# Tuning a minibinder against a nitrite reductase subunit

The target is the small subunit of assimilatory nitrite reductase [NAD(P)H] from Pseudomonadota.

Target sequence: MTNKHFACKVEDVPTDAAKIVTVSNMPIGVFKLNDGFHALLNICPHKGAALCEGPVCGTTKETDSTEFVYDRAGEIVRCAWHGWEFDIRSGEFLVDPKVKTRRFDVSVEGSDIYVHM

Starting minibinder, 67 residues: GAREALREIFELIKGYLSKKQEKRMRRELIWVYLSFKGSEEELYKRMKQIKKDTLEWLKAFAERLKQ

The predicted pose of the binder on its target:
């Protein structure tokens, strides 16, 4: 069973960084992506750094060539401590998706953003 | 120095990760190294701590693969 908790206003979420909020004593990062809002626990599963306070960026595709292919702009957040890249939508570590931070469902009602937990 | 410490981490991950995982983690580590704001001594200490943390994770990762 999940309950709806107010997180922040739509206008509070930057376009290129997370809005950090505290909900039920948990630090949560709220991100605005092209498909809507997403929320992750602001705790890196590796060593507990403030994951969502890291840069929001893209990543490179795997290629056989020396050409650098940048992809997924705005879909990745990097933990600043060890550089680990996480998928903002899923909370999954790109190197090993079995490692993840907690993801919360998000809903928007007017200008109010809620996280569900 | 810090560059040698980074290289030691690269050698460490080779023994545990697939080529694909290794390539991605090397990119992550290089980003930390190049984006670091501080003295060479602070960067060296940061890289040594990252090496310790990475080894701990790699051991746990290897244990999980035995399942």
């Amino acid at each position: 069973m999940t309950n709806k908790h107010f997180a922040c206003k739509v206008e509070d979420v930057p376009t290129d960084a997370a809005k950090i909020v505290t909900v039920s004593n948990m630090p949560i990062g709220v991100f605005k992506l092209n498909d809507g809002f997403h929320a992750l626990l602001n705790i890196c599963p590796h060593k507990g750094a403030a994951l969502c306070e890291g840069p929001v960026c893209g990543t490179t595709k795997e290629t056989d060539s020396t050409e650098f292919v940048y992809d997924r702009a705005g879909e990745i957040v990097r933990c600043a401590w060890h550089g680990w890249e996480f998928d903002i939508r899923s909370g999954e570590f790109l190197v090993d998706p079995k490692v993840k931070t907690r993801r919360f469902d998000v809903s928007v009602e007017g200008s109010d953003i809620y996280v569900h937990m | 120095g810090a560059r040698e410490a980074l290289r030691e981490i690269f050698e460490l991950i080779k023994g545990y990760l697939s080529k694909k995982q290794e390539k991605r983690m090397r990119r992550e580590l290089i980003w930390v190294y190049l984006s670091f704001k501080g003295s060479e001594e602070e960067l060296y200490k940061r890289m040594k701590q990252i090496k310790k943390d990475t080894l701990e994770w790699l051991k746990a990762f290897a244990e999980r693969l035995k399942q």

All structures and binding changes described here are computed predictions, not experimental measurements.

## Round 1

Changing the binder's arginine 64 to aspartate is predicted to be deleterious. In the parent sequence, the best design so far, Arg64 sits on helix 3 and forms a salt bridge with target Asp96, while lying against the similarly charged target Lys98. The variant cannot be placed reliably on the target, but a plausible explanation is that an attraction to Asp96 has become a repulsion. Arg64 stays.

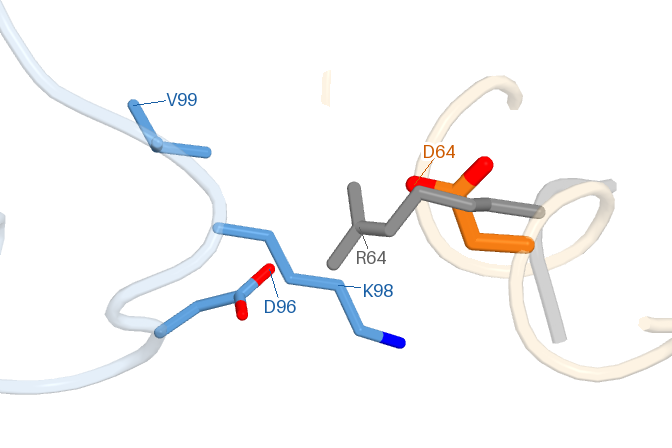
Arginine 64 to aspartate, with the old side chain in gray, the new one in orange, and target Asp96, Lys98 and Val99 in blue. These views use one predicted model apiece and draw its polar contacts as dashes; only those that persist from model to model count as bonds in the text.

## Round 2

With valine 32 to isoleucine and tryptophan 57 to arginine, predicted binding is much weaker. Binder Val32, on helix 2, touches target His82, and binder Trp57, on helix 3, rests against target Trp84 and Phe93. The variant's binding position is uncertain. Putting a charge against that aromatic patch looks more disruptive than slightly enlarging valine, though the effects cannot be separated. Both substitutions are dropped.

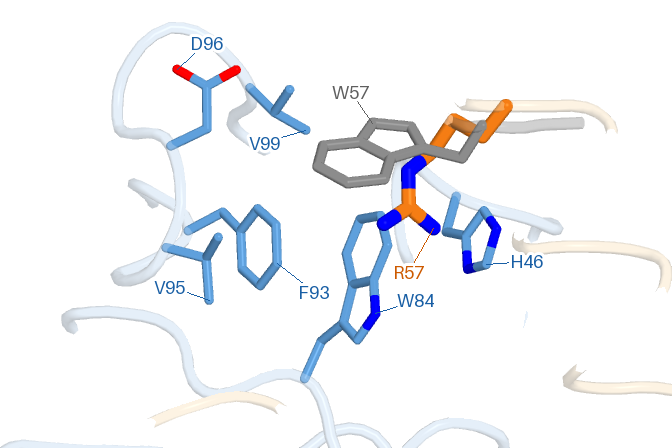
Tryptophan 57 to arginine, overlaid on the parent's pose near target Trp84, Phe93 and Asp96.

## Round 3

Tryptophan 31 to phenylalanine, together with arginine 46 to glutamate, is expected to hurt. On binder helix 2, Trp31 covers target Pro55, Arg78, Ala80 and Gly83. On helix 3, Arg46 hydrogen-bonds to the target backbone at Ala80 and Trp81. No dependable complex emerges, but glutamate cannot donate such bonds and phenylalanine offers a smaller ring, so either could contribute. The parent sequence is unchanged.

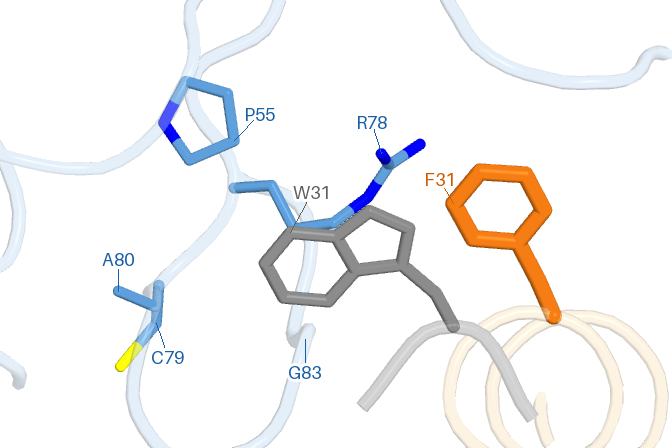
Tryptophan 31 to phenylalanine, beside target Pro55, Arg78, Ala80 and Gly83.

## Round 4

Arginine 27 to serine and glutamine 49 to valine come next, and the modelled interaction gets stronger. Binder Arg27, on helix 2, has mixed surroundings: it hydrogen-bonds to target Thr59 and pairs with Glu85, but also approaches the target's positive Arg78. Serine gives up those bonds and only grazes Arg78. On binder helix 3, Gln49 brushes target Trp81, whereas valine makes no lasting contact.

These contacts do not clearly explain the gain or say which substitution is responsible. Both enter the parent sequence.

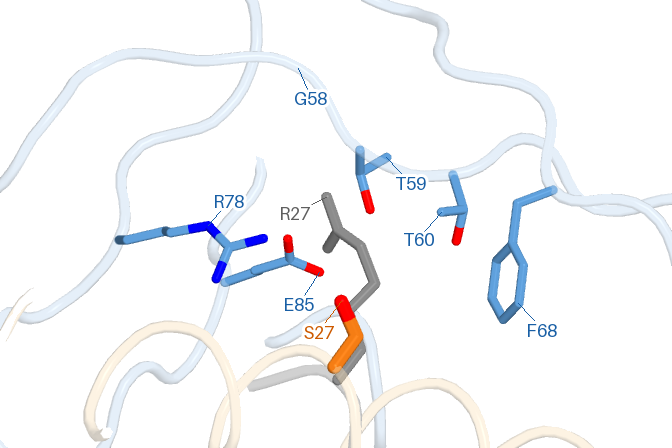
Arginine 27 to serine, with target Thr59, Thr60, Arg78 and Glu85.

## Round 5

Glutamate 28 to methionine is predicted to be beneficial. Binder Glu28, on helix 2, lies along target Gly83, Trp84 and Glu85. It hydrogen-bonds to the backbone of Glu85, but its negative charge sits close to that residue's own.

Methionine covers the same stretch and also reaches target Phe93 and Val95. Relief from repulsion and wider hydrophobic packing probably outweigh the loss of the hydrogen bond, and of a contact between binder Arg24 and target Val95. Met28 is carried forward.

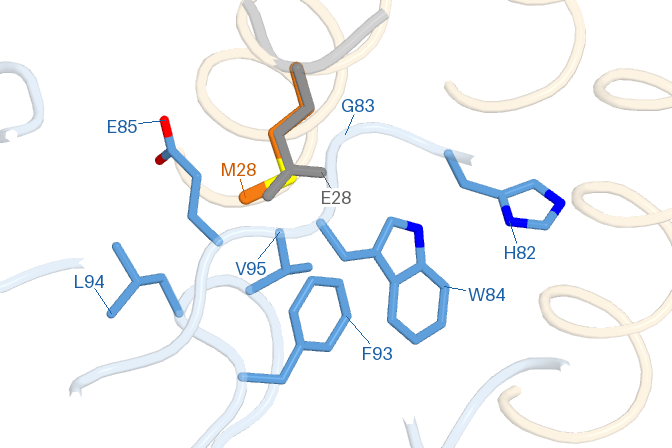
Glutamate 28 to methionine, among target Gly83, Trp84, Glu85, Phe93 and Val95.

## Round 6

After serine 27 to arginine and alanine 60 to glutamate, predicted binding is stronger. Binder Ser27 has no stable contact by now, while the restored arginine lies against target Thr59, Thr60 and Phe68 and regains its salt bridge with Glu85, still close to Arg78. Position 60, on binder helix 3, stays out of steady contact either way.

Arginine has now both left and returned in favorable rounds, so its value may depend on the neighboring Met28, or the accompanying substitutions may matter. The parent sequence takes Arg27 and Glu60.

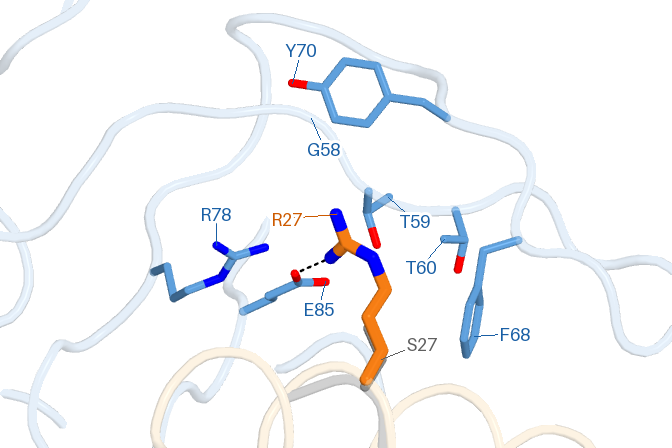
Serine 27 to arginine, near target Thr59, Thr60, Phe68, Arg78 and Glu85.

## Round 7

Arginine 46 to lysine makes the modelled interaction much weaker. Binder Arg46 leans on target Trp81 and hydrogen-bonds to its backbone, and the lysine variant has no well-defined placement. Since both side chains are positive, charge alone seems insufficient here. The reach and flat, hydrogen-donating guanidinium group of arginine probably matter. Arg46 is retained.

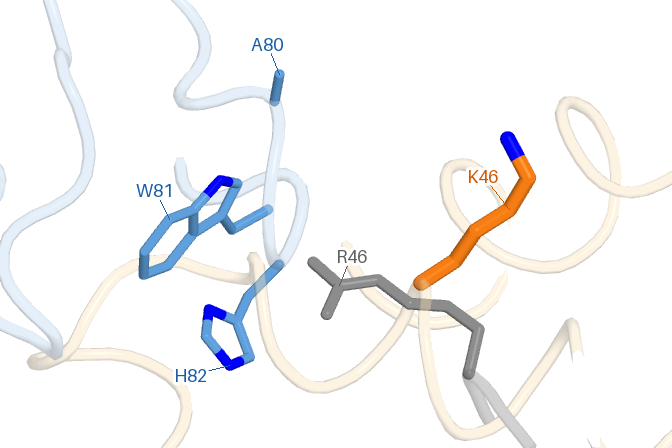
Arginine 46 to lysine, superimposed on the parent's pose beside target Ala80, Trp81 and His82.

## Round 8

Switching arginine 64 to methionine is expected to hurt. The salt bridge to target Asp96 disappears, methionine finds no steady partner, and binder Lys23 loses contact with target Phe68. With both an acidic and a neutral replacement faring worse, the likeliest reading is that the positive charge facing Asp96 is useful. The substitution is discarded.

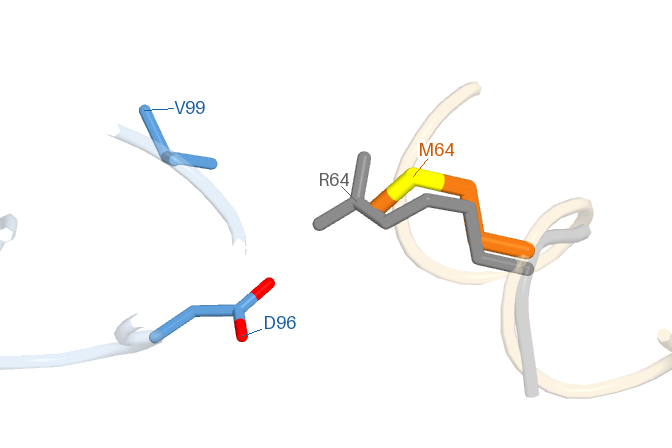
Arginine 64 to methionine, with target Asp96 and Val99.

## Round 9

Arginine 24 to tyrosine plus arginine 27 to lysine is predicted to be strongly deleterious. From binder helix 2, Arg24 engages a target loop, hydrogen-bonding to Thr59 and the Thr60 backbone and forming a salt bridge with Glu62. It also touches target Leu94. Tyrosine merely skims target Thr59, Thr60 and Val95.

Binder Lys27 keeps the salt bridge to target Glu85 and bonds to Thr59, though without arginine's packing, and binder Lys23 loses its bond to the target Ser65 backbone. Position 24 looks the more likely culprit, but neither substitution is kept.

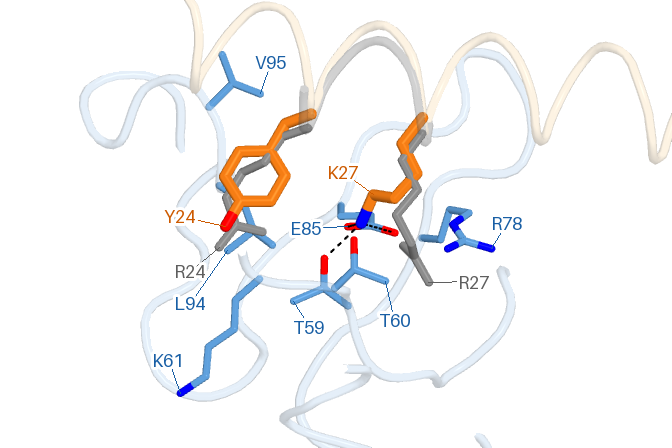
Arginine 24 to tyrosine and arginine 27 to lysine, near target Thr59, Thr60, Glu85 and Val95.

## Round 10

Combining arginine 24 to phenylalanine with methionine 28 to threonine leaves predicted binding far weaker. The new contacts cannot be read with confidence. Still, phenylalanine cannot reproduce arginine's polar bonds to target Thr59, Thr60 and Glu62, and threonine is probably too short to follow methionine to target Phe93 and Val95. The parent sequence stands.

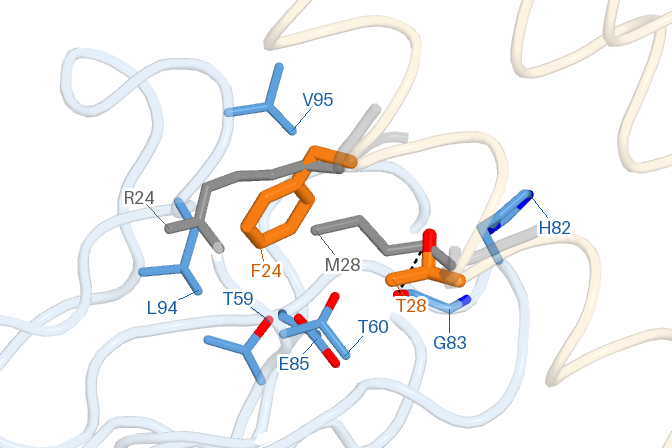
Arginine 24 to phenylalanine and methionine 28 to threonine, with target Thr59, Thr60, Gly83, Glu85 and Val95.

## Round 11

With arginine 24 to serine and tryptophan 31 to tyrosine, the modelled interaction gets much weaker. Serine loses the bonds to the target loop and makes only glancing contact with target Val95. Tyrosine holds on to target Arg78 but not Pro55, Ala80 or Gly83. Binder Lys23 and Arg27 also come away from target Phe68, suggesting a wider loosening along helix 2. The variant is set aside.

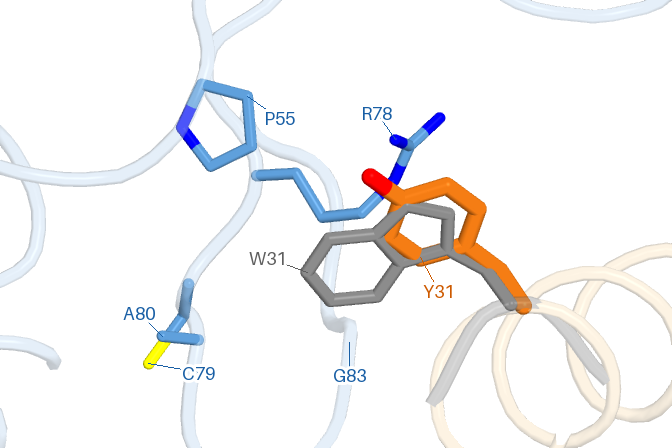
Tryptophan 31 to tyrosine, next to target Pro55, Arg78, Ala80 and Gly83.

## Round 12

Methionine 28 to isoleucine and tryptophan 31 to aspartate are together expected to hurt. The shorter, branched isoleucine still meets target Gly83 and Glu85 but misses Trp84, Phe93 and Val95. Aspartate forms a salt bridge with target Arg78, at the price of sitting near the negative Glu85.

Elsewhere, binder Arg24 gains a salt bridge to target Glu85 and contact with Val95, while binder Val32 leaves target His82. The new charge pairs apparently do not make up for the lost packing, and neither substitution is adopted.

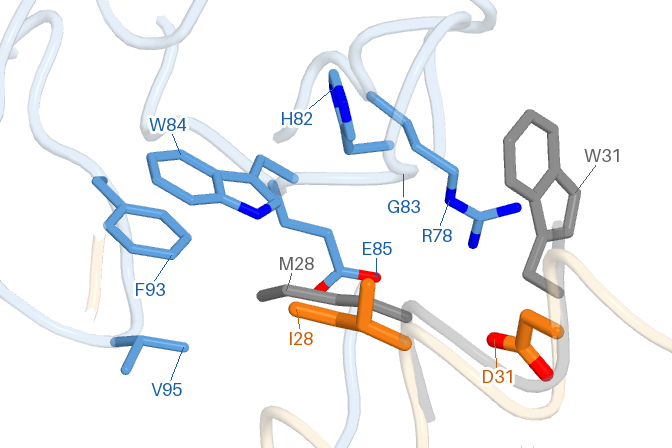
Methionine 28 to isoleucine and tryptophan 31 to aspartate, among target Arg78, Trp84, Glu85, Phe93 and Val95.

## Round 13

For arginine 24 to glycine with valine 32 to isoleucine, predicted binding is much weaker. Glycine has no side chain to bond with the target loop, scarcely reaches target Val95, and tends to destabilize helices. Binder Gln21 also loses its hydrogen bond to the Val95 backbone, and binder Lys23 its contact with target Phe68. Isoleucine keeps target His82 and adds Gly83, so suspicion falls mainly on the glycine. Both are dropped.

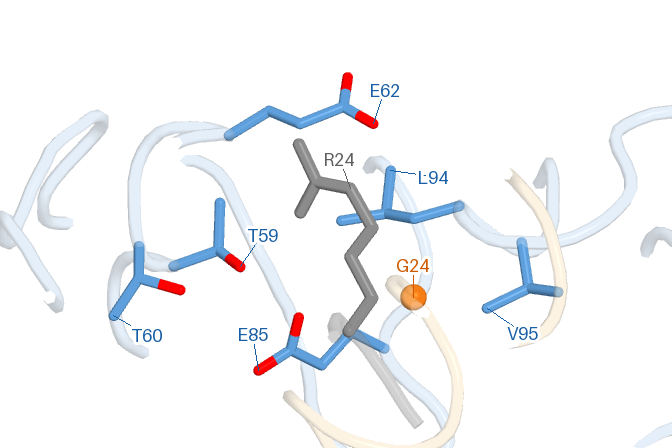
Arginine 24 to glycine, beside target Thr59, Thr60, Glu62 and Leu94.

## Round 14

Pairing methionine 28 to valine with arginine 46 to lysine is predicted to be highly deleterious, and no trustworthy binding position results. Valine probably falls short of the target's Phe93 and Val95, which methionine reaches. However, lysine in place of the arginine facing target Trp81 carries a large penalty by itself in round 7, so this says little about valine. The parent sequence is kept.

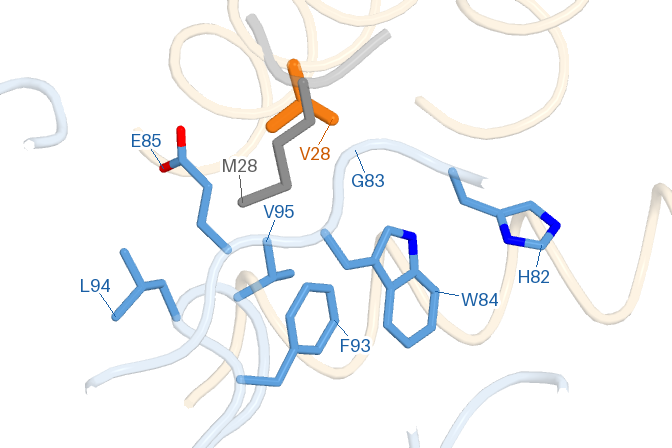
Methionine 28 to valine, overlaid on the parent's pose near target Trp84, Phe93 and Val95.

## Round 15

This round brings glycine 15 to lysine, tryptophan 31 to leucine, leucine 34 to arginine and glutamate 41 to lysine, and the modelled interaction gets stronger. Binder Leu31 retains only target Arg78 from tryptophan's footprint. Binder positions 15, 34 and 41, on helices 1, 2 and 3 respectively, make no persistent target contact before or after. Binder Trp57 gains a contact with target Asp96.

The contacts do not readily account for the gain. Replacing glycine may steady helix 1, and added positive charge may suit the target's acidic residues, but no substitution is tested alone. All four join the parent sequence.

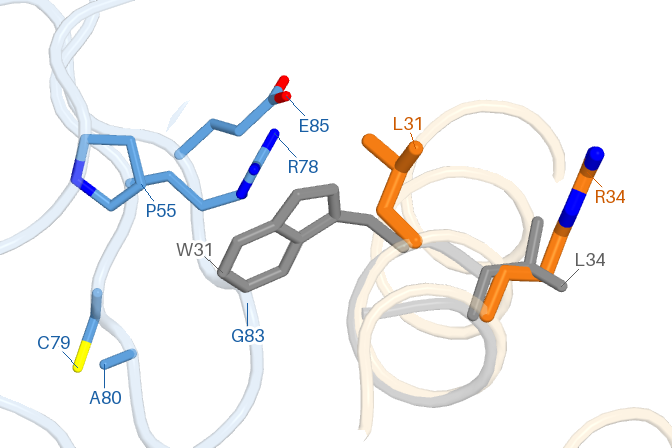
Tryptophan 31 to leucine and leucine 34 to arginine, with target Pro55, Arg78, Ala80 and Glu85.

## Round 16

Glutamine 21 to glutamate, alongside aspartate 53 to asparagine, is expected to hurt considerably. Gln21, on binder helix 2, touches target Val95 and hydrogen-bonds to its backbone. Asp53, on binder helix 3, forms a salt bridge with target Lys47, hydrogen-bonds to His82, and bonds to His46 through its own backbone.

The variant's placement is unresolved. Both substitutions roughly preserve shape, which points to chemistry: glutamate lacks the amide's hydrogen-bond donor, and asparagine lacks the charge to pair with Lys47. Neither is carried forward.

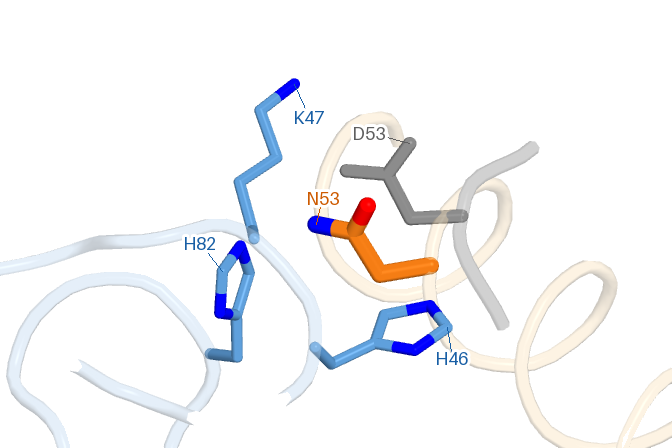
Aspartate 53 to asparagine, near target His46, Lys47 and His82.

## Round 17

Arginine 24 to threonine makes predicted binding far weaker. Threonine rests against target Val95 but gives up Thr59, Thr60, Glu62 and Leu94. Binder Arg27 picks up hydrogen bonds to target Thr59 and Thr60, yet binder Lys23 loses its hold on target Ser65, Thr66 and Glu67.

This round isolates position 24 and agrees with every paired substitution there. The long, charged arginine appears both to secure the target loop and to help position its neighbor Lys23. Arg24 remains.

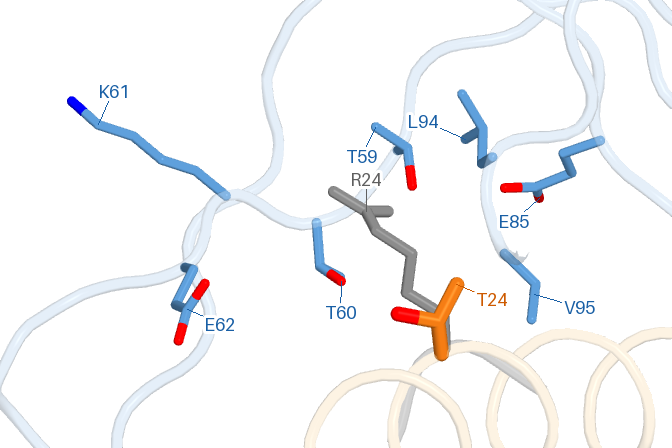
Arginine 24 to threonine, with target Thr59, Thr60, Glu62, Leu94 and Val95.

## Round 18

Leucine 17 to tyrosine, lysine 23 to arginine, methionine 28 to asparagine and aspartate 53 to glutamate are jointly predicted to be strongly deleterious. Leu17, in a binder loop, only brushes target Val95. Binder Lys23 hydrogen-bonds to target Thr63 and the backbones of Ser65 and Glu67, and lies against Thr66 and Phe68.

With no reliable complex for the variant, the cause stays open. Asparagine brings a polar group to methionine's hydrophobic site, while longer side chains at binder positions 23 and 53 could misalign their bonds. The parent sequence is unchanged.

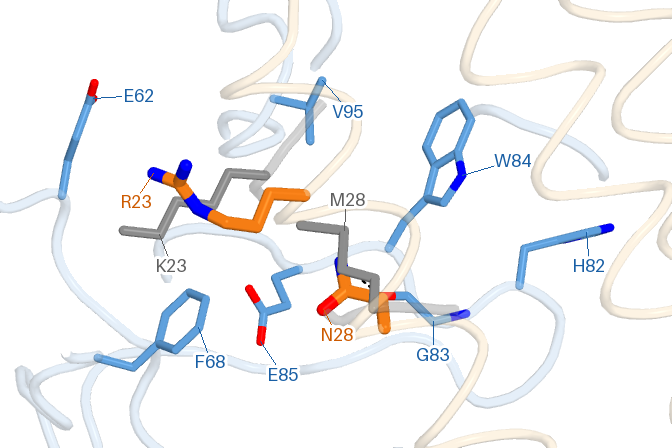
Methionine 28 to asparagine and lysine 23 to arginine, among target Glu62, Phe68, Trp84, Glu85 and Val95.

## The resulting design

The best design overall is the one from round 15, with much stronger predicted binding than the start and a confidently modelled interface. It differs from the starting binder by Lys15, Met28, Leu31, Arg34, Lys41, Val49 and Glu60.

Final sequence: GAREALREIFELIKKYLSKKQEKRMRRMLILVYRSFKGSEKELYKRMKVIKKDTLEWLKEFAERLKQ

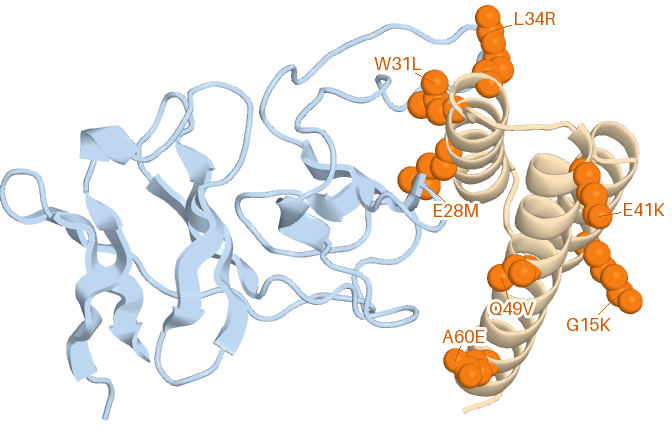
The whole final complex, with the target in pale blue, the binder in pale orange, and side chains that differ from the start as orange spheres.

## What this target wants from a binder

The predictions favor a hydrophobic center presented by binder helices 2 and 3. Met25, Met28 and Trp57 cover target Trp84 and Phe93, with the methionines also reaching Val95, while binder Val32 and Ile50 meet target His82. The clearest gain comes from a long, flexible, uncharged side chain at position 28, in place of an acid beside target Glu85. Shorter residues there fare worse, although all are tried alongside other substitutions.

Around that center, the predictions favor specific polar partners. The best supported are arginine at 24 for the target's Thr59 to Glu62 loop, arginine at 46 for the target backbone at Ala80 and Trp81, and arginine at 64 for target Asp96. Contacts and combined substitutions also support keeping binder Gln21 against target Val95, binder Lys23 along the target's Thr63 to Phe68 stretch, and binder Asp53 beside target Lys47 and His82. Binder positions 27 and 31 seem more adaptable, since improved designs carry serine or arginine at the first and tryptophan or leucine at the second.

The changes to avoid, on these predictions, are replacing Arg24 with a small or aromatic residue, treating lysine as equivalent to Arg46, removing the positive charge at 64, and probably putting charged or short polar side chains against the target's aromatic patch.